# Reading an antibody interface on a Cellvibrionaceae NUDIX protein

The starting design was an antibody Fv that sat mainly against the surface loops of a NUDIX domain-containing protein from Cellvibrionaceae. Nothing was tested at the bench, so all structures and binding effects here are computed predictions.

Target sequence: MDKACPVVLRNRENQLEILAFRHPLAGTQLVKGTIEPGEASFAASQRELFEEAGITLKAKDQLLKWQRRPDEPIWDIWVMEPGDHLPDCWDHYCEDDGGRLFHYFWHPLSLSTDSEWHPVFVDALTAIRETIVNTQHWRVK

Starting design: VH: QVQLVQSGAEVKKPGASVKVSCKAFGYSFDYYAIHWVRQAPGQGLEWVGWILPYSGNTRYAQKFQGRVTMTRDTSISTAYMELSRLRSDDTAVYYCARMDFEDDDGKLDYWGQGTMVTVSS VL: DIQMTQSPSSVSASVGDRVTIACQASQSIGRNLNWYQQRPGKAPQLLIYKASTLQSGVPSRFSGSGSGTDFTLTINSLQPEDFATYYCQQDLDLPLTFGGGTKLEIK

This is the structural model for those sequences.
């Protein structure tokens, strides 16, 4: 089943940062979730962001469709409205999948991942970073 | 077909160390935690600790802190648990088990066959 | 650490009976509870996860319920292969912790 991945960016002191969270068992991740039958991927991105992080932002641009391996789901990765107004960190209780507390924080996009990152999301972040760098001059204007 | 295959039974004297291996088949070893759980004869299950093979990060139950070391060799998809300064109450079957991280699941979905470690003088 | 308490410690039953086994957590764990079956001389096997979801290949006579602190495993119409020990386990946080087990014996 294909996935939606809502990318939330903010500009802090001339550096782009990406919204991430800590899972208590699985480590650092980005928001991601399954696209439901008949659901547009931008709508899934908005829904998953609300469910998992407790924030409401609209999808702005499809950043890329990403597949880690040929036999794995495709991620439809969307850049959401800028998150510059959001707190530096917060906790959100996610009711889905048994109920868990997720801790949200901002990761500088240029910073390499540490050992706390879930390996699938190390790969996803690399693809996101490369795509943003390749289109950054266009978006600045 | 996910499978975890453990090393054979061990008999040790008090004060010695034991190293149990757990070889994984049928999945991407790096991406799932390996937990170690022991069961003394006639007793329940007791968590010893875990390792995430991707990073090598570990966490141990407090009672084993300082006596247990968990490692892995990703090139042969094998996890190890070494328990030092053995005493008779360490006599147990030691299991490795895989933790499924898909969609926030922390279930232990596949278990090794167990390794009996007997500590006697 | 989150303590898990199982009751009863043992139960005797006949083939065809319905059995319930209780598990209580020392604090709310939402639905972060798993059930395992262990037959004599064998490794535990996952039966149920997220309190009520059957693992693939598990017969429908097994069911789980509960959330928060109180959970139940129910086995309808016991079969000869169901005589085993059952463990609950929380997966909200580390350390993972197990109930003391419930031994289901043939009457």
């Amino acid at each position: 089943m294909d996935k939606a991945c809502p990318v939330v960016l903010r500009n802090r002191e001339n550096q782009l940062e990406i919204l991430a969270f800590r899972h208590p068992l699985a480590g650092t991740q980005l928001v991601k979730g399954t696209i439901e039958p008949g659901e547009a991927s931008f709508a899934a991105s908005q829904r998953e962001l609300f469910e998992e992080a407790g924030i409401t932002l609209k999808a702005k641009d499809q950043l890329l469709k990403w597949q880690r391996r040929p036999d794995e789901p495709i991620w439809d990765i969307w850049v959401m409205e800028p998150g510059d107004h959001l707190p530096d960190c917060w906790d959100h209780y996610c009711e889905d999948d048994g109920g868990r507390l997720f801790h949200y924080f901002w990761h500088p996009l240029s910073l390499s991942t540490d050992s706390e990152w879930h390996p699938v999301f190390v790969d996803a972040l690399t693809a996101i970073r490369e795509t943003i760098v390749n289109t950054q001059h266009w978006r600045v204007k | 077909q996910v499978q975890l295959v453990q090393s054979g039974a061990e008999v040790k004297k008090p004060g010695a160390s034991v190293k149990v291996s757990c070889k994984a088949f049928g999945y991407s070893f790096d991406y799932y935690a390996i937990h170690w759980v022991r069961q003394a004869p006639g007793q329940g299950l007791e968590w010893v600790g875990w390792i995430l093979p991707y990073s090598g990060n570990t966490r141990y139950a407090q009672k084993f802190q300082g006596r247990v070391t968990m490692t892995r060799d990703t090139s042969i998809s094998t996890a190890y648990m070494e328990l030092s300064r053995l005493r008779s109450d360490d006599t147990a079957v030691y299991y490795c088990a895989r933790m499924d991280f898909e969609d926030d699941d922390g279930k232990l979905d596949y278990w090794g066959q167990g390794t009996m470690v007997t500590v006697s003088s | 650490d989150i303590q898990m308490t199982q009751s009863p410690s043992s139960v005797s039953a006949s083939v065809g009976d319905r059995v319930t086994i209780a598990c209580q957590a020392s604090q709310s764990i939402g639905r972060n509870l798993n059930w395992y079956q262990q037959r004599p001389g064998k490794a535990p096997q996952l039966l149920i996860y997220k309190a009520s979801t059957l693992q693939s290949g598990v017969p429908s006579r097994f069911s789980g319920s509960g959330s928060g602190t109180d959970f139940t495993l129910t086995i309808n119409s016991l079969q000869p292969e169901d005589f085993a020990t059952y463990y609950c386990q929380q997966d909200l946080d580390l350390p993972l912790t197990f109930g003391g087990g419930t031994k289901l014996e043939i009457k």

Numbering is sequential along each chain. Antibody residues are labelled heavy or light, and all others belong to the target.

Heavy Tyr31 and heavy Tyr54 rested on Pro119, while heavy Asn57 hydrogen-bonded to Glu116. In CDR-H3, heavy Phe101 lay against Ala26, and heavy Asp104 against His23, close to Asp97. Light Arg31 and light Asn32 held the backbone around Gly98, light Asp91 formed a salt bridge with Arg100, and light Leu94 touched Leu25.

## Around Pro119, Leu25 and Arg100

With heavy Y31W + G106W, the antibody was predicted to bind the target far worse. Heavy Tyr31 had covered Pro119, and heavy Gly106 had grazed Leu25 and Arg100. The variant could not be placed reliably, so crowding by the tryptophans is only a guess.

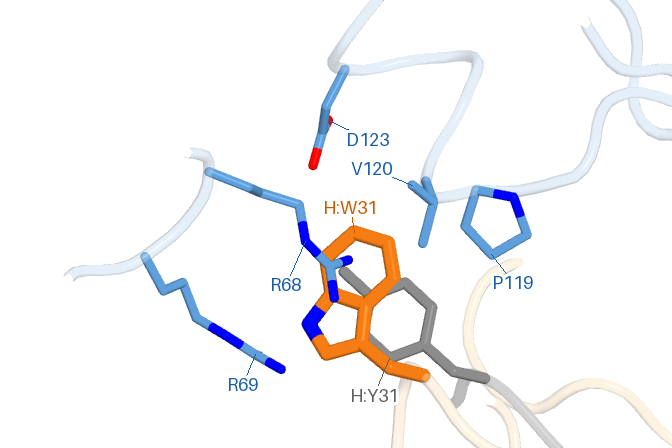
Heavy Y31W near Arg68, Pro119 and Asp123, with the old side chain gray, the new one orange and target residues blue. Here and below, any dashes link polar atoms that lie close in one sampled model; the description keeps to bonds found in a majority of the models.

Predicted affinity following heavy D104T + light L92Y turned out higher, and this became the parent. Heavy Thr104 touched His23 and Ala26 without putting a negative charge beside Asp97. Light Tyr92 kept the backbone hydrogen bond to Arg100 and also packed against it. Either reduced repulsion or added packing could have helped.

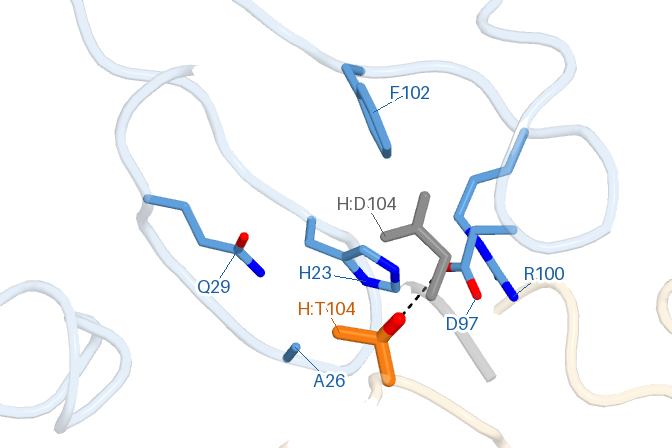
Heavy D104T beside His23, Ala26 and Asp97.

The prediction for light D91A + L94Y was stronger binding, and both mutations were carried forward. Light Tyr94 lay on Leu25 as leucine had, adding a hydrogen bond to its backbone. In the parent, light Asp91 held Arg100 through a main-chain bond, which alanine preserved. Light Arg31 also gained a salt bridge with Glu95.

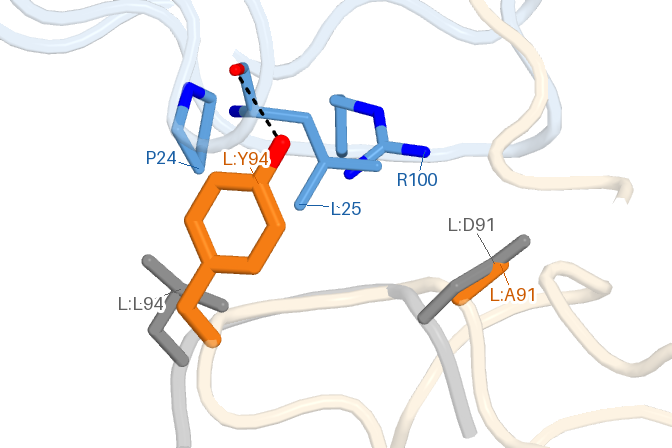
Light D91A + L94Y with Pro24, Leu25 and Arg100.

In the model, heavy Y54K + F101W appeared to leave the antibody far worse at binding. Heavy Lys54 still reached Pro119 but lost tyrosine's hydrogen bond to Asp123. Heavy Trp101 stayed on His118 while trading Ala26 for Pro119. Either lost contact could have mattered.

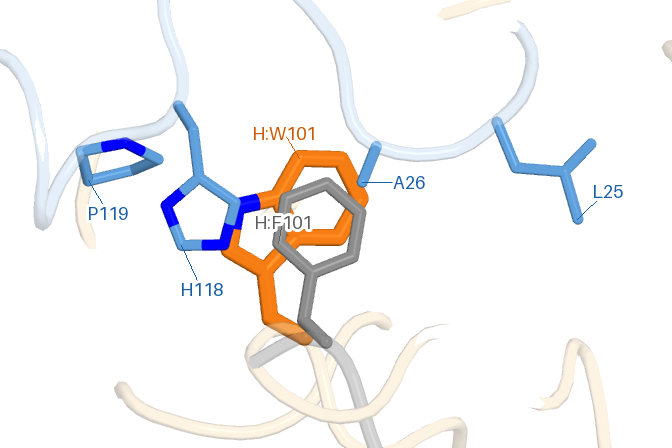
Heavy F101W among Leu25, Ala26, His118 and Pro119.

## The heavy chain near Asp97 and Arg68

The heavy T104R + light D93M variant's predicted affinity decreased. Heavy Arg104 exchanged threonine's Leu25 contact for packing on His23 and salt bridges with Glu52 and Asp97, while light residue 93 remained peripheral. The light Arg31 bridge to Glu95 disappeared. The new contacts looked attractive and did not readily explain the decline.

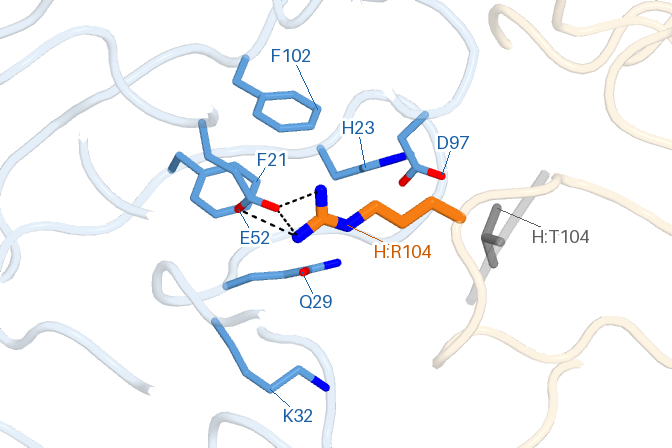
Heavy T104R with His23, Glu52 and Asp97.

With heavy T104N + D105V, the antibody was expected to bind better, and it became the parent. The pose shifted, and heavy Asn104 left Leu25 to nestle against His23, Asp97 and Phe102, hydrogen-bonding to Gln29 and Asp97. A neutral amide can donate hydrogen bonds to an acid that would repel aspartate. Heavy Val105 only brushed Asp97 and Gly98, but replaced another negative charge. Elsewhere, heavy Ser28 bonded to Arg69, and heavy Tyr31 took over the Asp123 bond from heavy Tyr54.

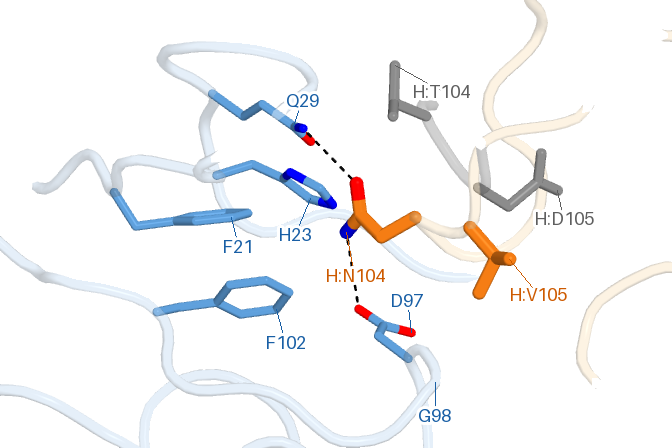
Heavy T104N + D105V near His23, Gln29 and Asp97, with the old binder overlaid on the new pose.

Computed affinity following heavy Y31D + D103N was essentially unchanged, so the parent stayed. Heavy Tyr31 had spanned Arg68, Pro119, Val120 and Asp123. Aspartate instead formed salt bridges with Arg68 and Arg69, although near the acidic Glu72, perhaps an even trade. Heavy residue 103 hardly met the target in either form.

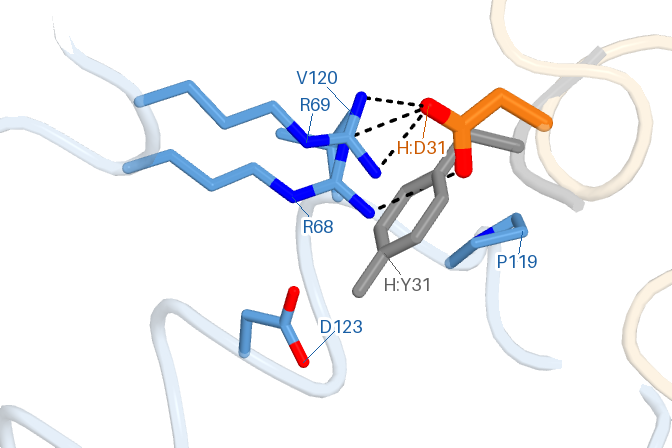
Heavy Y31D with Arg68, Arg69, Pro119 and Asp123.

According to the prediction, heavy N104D + heavy V105D + light Y92L made binding much weaker. Heavy Asp104 lost the amide's bonds to Gln29 and Asp97 and again faced a like charge. Heavy Asp105 had no lasting contact, and light Leu92 lost the packing on Arg100. Repulsion from Asp97 is a plausible contributor.

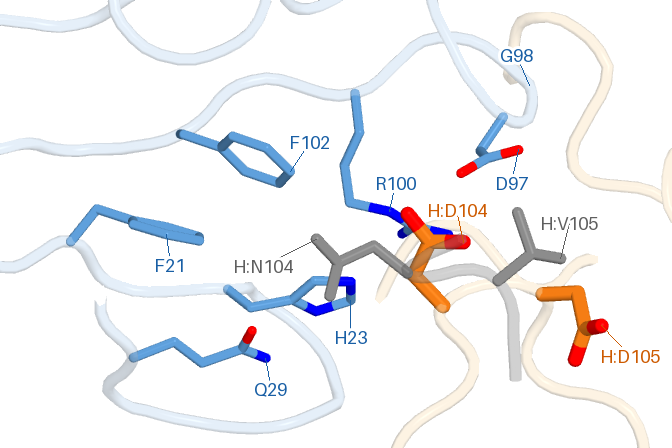
Heavy N104D + V105D near Gln29, Asp97 and Gly98.

As modelled, heavy D103H + N104Y left the antibody about as good at binding as before, and was not kept. Heavy His103 sat clear of the target. Heavy Tyr104 gave up asparagine's network to pack against and hydrogen-bond to Arg100, while heavy Phe101 gained Gln29, His118 and Val120. Apparently another neutral residue could serve through different contacts.

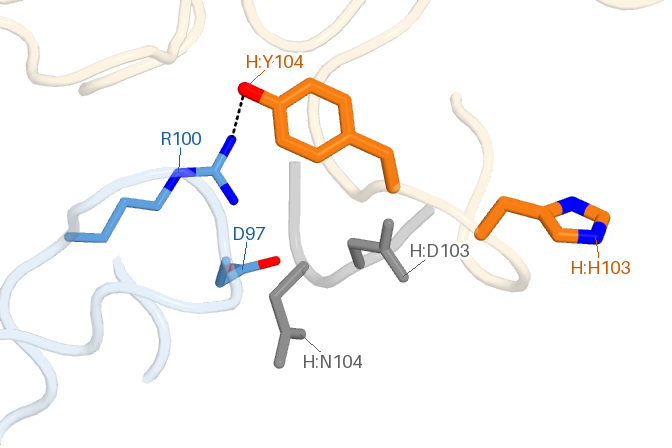
Heavy D103H + N104Y beside Asp97 and Arg100, with the old binder overlaid on the new pose.

## Leu25, Ala26 and the Ser115 loop

The heavy S28Q + F101I variant's modelled affinity decreased sharply. Heavy Gln28 lost serine's hydrogen bond to Arg69. Heavy Ile101 contacted His118 instead of Leu25 and Ala26, suggesting that a branched side chain could not cover that loop as the flat ring had.

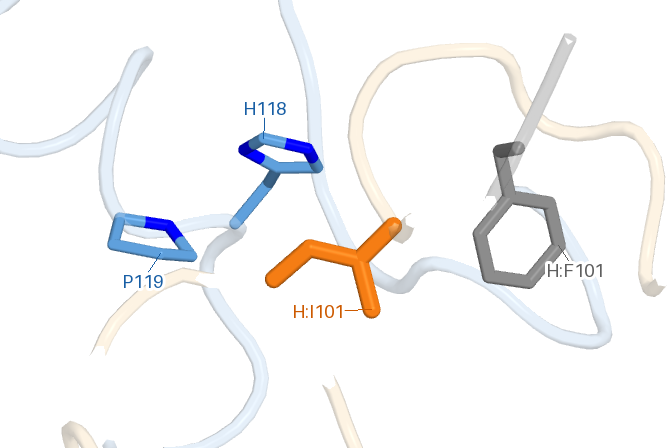
Heavy F101I with His118 and Pro119, the old binder overlaid on the new pose.

With heavy N57F + heavy F101L + light Y92L, the antibody was predicted to bind worse. Heavy Phe57 lay against Ser115 and Glu116 but could not make asparagine's hydrogen bonds to Ser115. Heavy Leu101 kept Ala26 and exchanged Leu25 for His118. Light Leu92 retained its Arg100 contacts, which points tentatively to the heavy mutations.

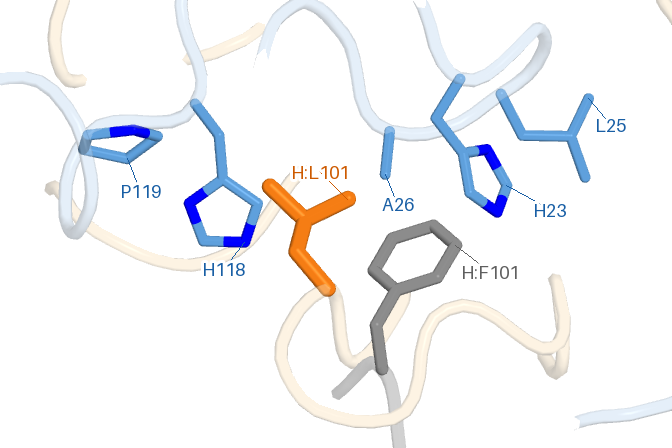
Heavy F101L among Leu25, Ala26 and His118.

Predicted affinity following heavy N57S + light Y94D turned out lower. The shorter heavy Ser57 no longer reached Ser115. Light Asp94 lost tyrosine's packing and hydrogen bond at Leu25, and a carboxylate is generally a poor neighbor for leucine. Both losses may have contributed.

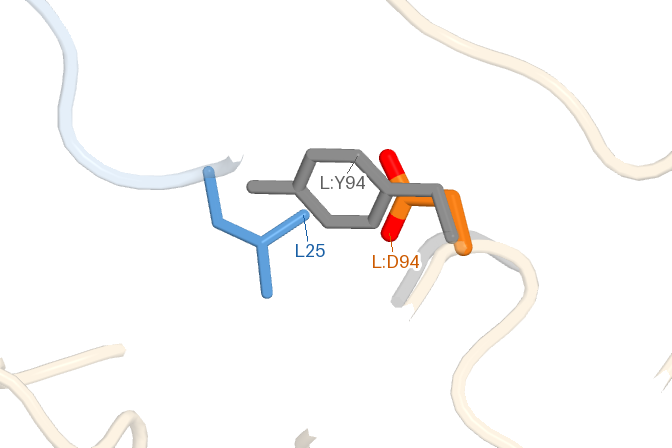
Light Y94D next to Leu25.

## The Gly98 turn and its surroundings

The prediction for heavy A33H + heavy K107R + light Y92L was stronger binding, making this the parent. Heavy His33 just reached Leu25 and Ala26, which alanine had not, and heavy residue 107 stayed off the target. Light Leu92 held Arg100 as tyrosine had. Elsewhere, heavy Glu102 gained a salt bridge with Lys3, and light Asn32 a bond to the Gly99 backbone. The mutated residues' own contacts explained little, so the benefit may have been indirect.

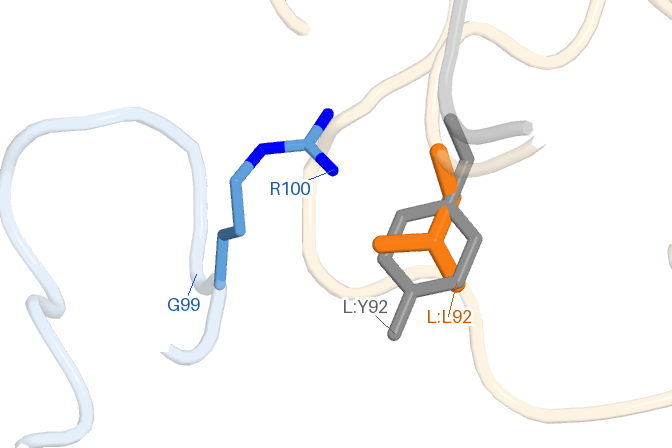
Light Y92L beside Gly99 and Arg100.

In the model, heavy F101Y + light N32W appeared to leave the antibody much worse at binding. Heavy Phe101 had covered His23, Leu25 and Ala26, while light Asn32 bonded to the backbone of Gly98 and Gly99. No dependable structure emerged. Tryptophan may have been too bulky for that close approach, though the added hydroxyl could also have interfered.

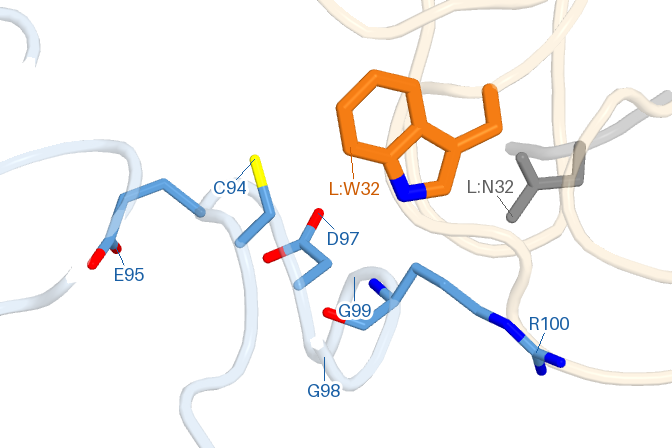
Light N32W near Gly98, Gly99 and Arg100.

The heavy V105K + light R31Q variant's computed affinity decreased. Light Gln31 kept the Gly98 contacts but lost arginine's hydrogen bond to the Glu95 backbone. Heavy Lys105 only skimmed Asp96 and Asp97, forming no salt bridge, and heavy Asn104 lost its bond to Asp97. New contacts elsewhere, including heavy Asp103 with Lys3, apparently did not compensate.

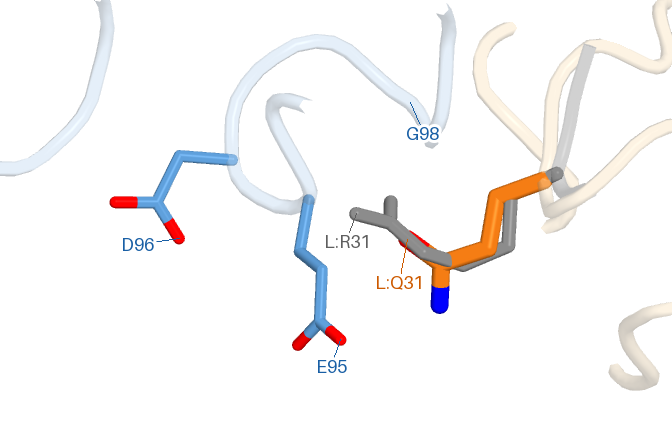
Light R31Q with Glu95, Asp96 and Gly98.

## CDR-H1 and CDR-L3

With heavy S28Q + heavy Y31N + light D93W, the antibody was expected to bind far worse. Heavy Gln28 touched Arg69 without serine's hydrogen bond. Heavy Asn31 bonded to Arg68 but gave up tyrosine's broad contact with the helix, and lacked the charge that may have compensated in heavy Asp31. Light Trp93 added packing on Pro24, though its own effect could not be separated.

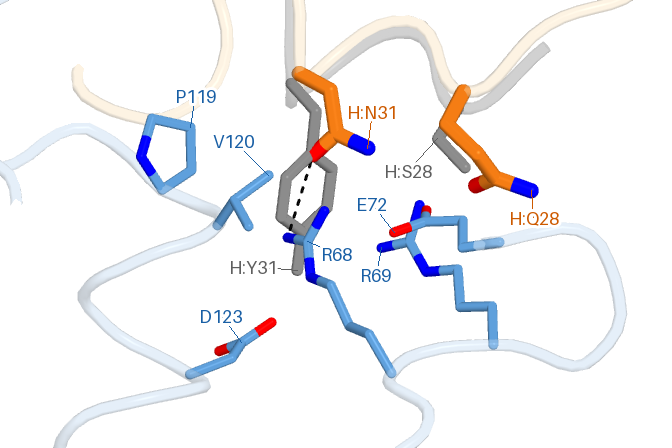
Heavy S28Q + Y31N near Arg68, Arg69, Pro119 and Asp123.

Modelled affinity following light A91Y + L96Y turned out lower. Light Tyr91 made only the backbone bond to Arg100 that alanine already supplied. Light Tyr96 pressed on Leu25, which leucine had merely grazed, while heavy Phe101 lost His23 and Leu25. The added rings may have displaced useful heavy-chain packing.

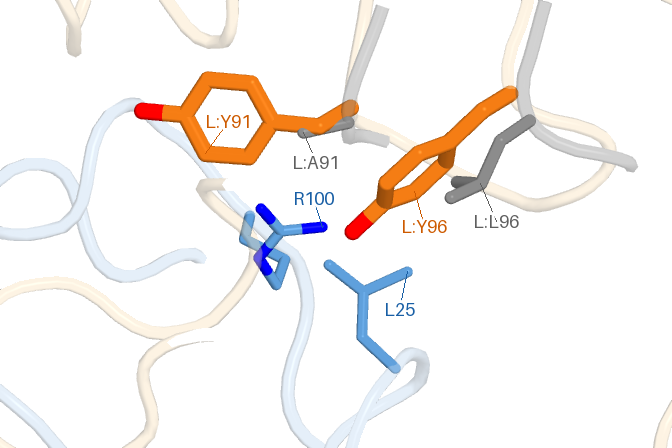
Light A91Y + L96Y with Leu25 and Arg100.

## What this target wants from a binder

The best design overall was the heavy A33H + heavy K107R + light Y92L variant, predicted to bind far better than the start. Its net differences from the start were heavy A33H + D104N + D105V + K107R and light D91A + L94Y.

Final design: VH: QVQLVQSGAEVKKPGASVKVSCKAFGYSFDYYHIHWVRQAPGQGLEWVGWILPYSGNTRYAQKFQGRVTMTRDTSISTAYMELSRLRSDDTAVYYCARMDFEDNVGRLDYWGQGTMVTVSS VL: DIQMTQSPSSVSASVGDRVTIACQASQSIGRNLNWYQQRPGKAPQLLIYKASTLQSGVPSRFSGSGSGTDFTLTINSLQPEDFATYYCQQALDYPLTFGGGTKLEIK

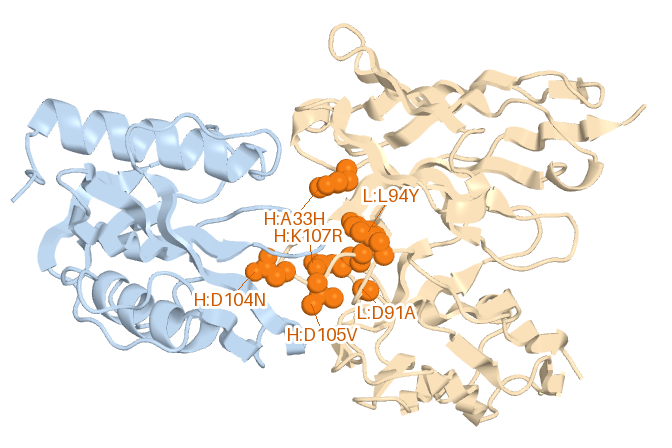
The whole final complex, with the target pale blue, the binder pale orange and side chains that differ from the start as orange spheres.

Because the mutations came in groups, preferences at single positions remain inferences. The predictions favor phenylalanine at heavy 101 and tyrosine at light 94 to cover the Leu25 loop. Near Asp97 they favor neutral residues: asparagine at heavy 104, with tyrosine apparently tolerated, and valine at heavy 105. Heavy 31 seems to need either tyrosine against the Pro119 helix or an acid paired with Arg68 and Arg69.

Around those contacts, the predictions favor keeping the hydrogen bonds of heavy Ser28, heavy Asn57, light Arg31 and light Asn32. Light 91 and 92 hold Arg100 largely through their backbone, so alanine and leucine appear sufficient. The predictions argue against a charge at heavy 104, replacements for heavy Phe101, and large rings at light 32, light 91, light 96 or heavy 106.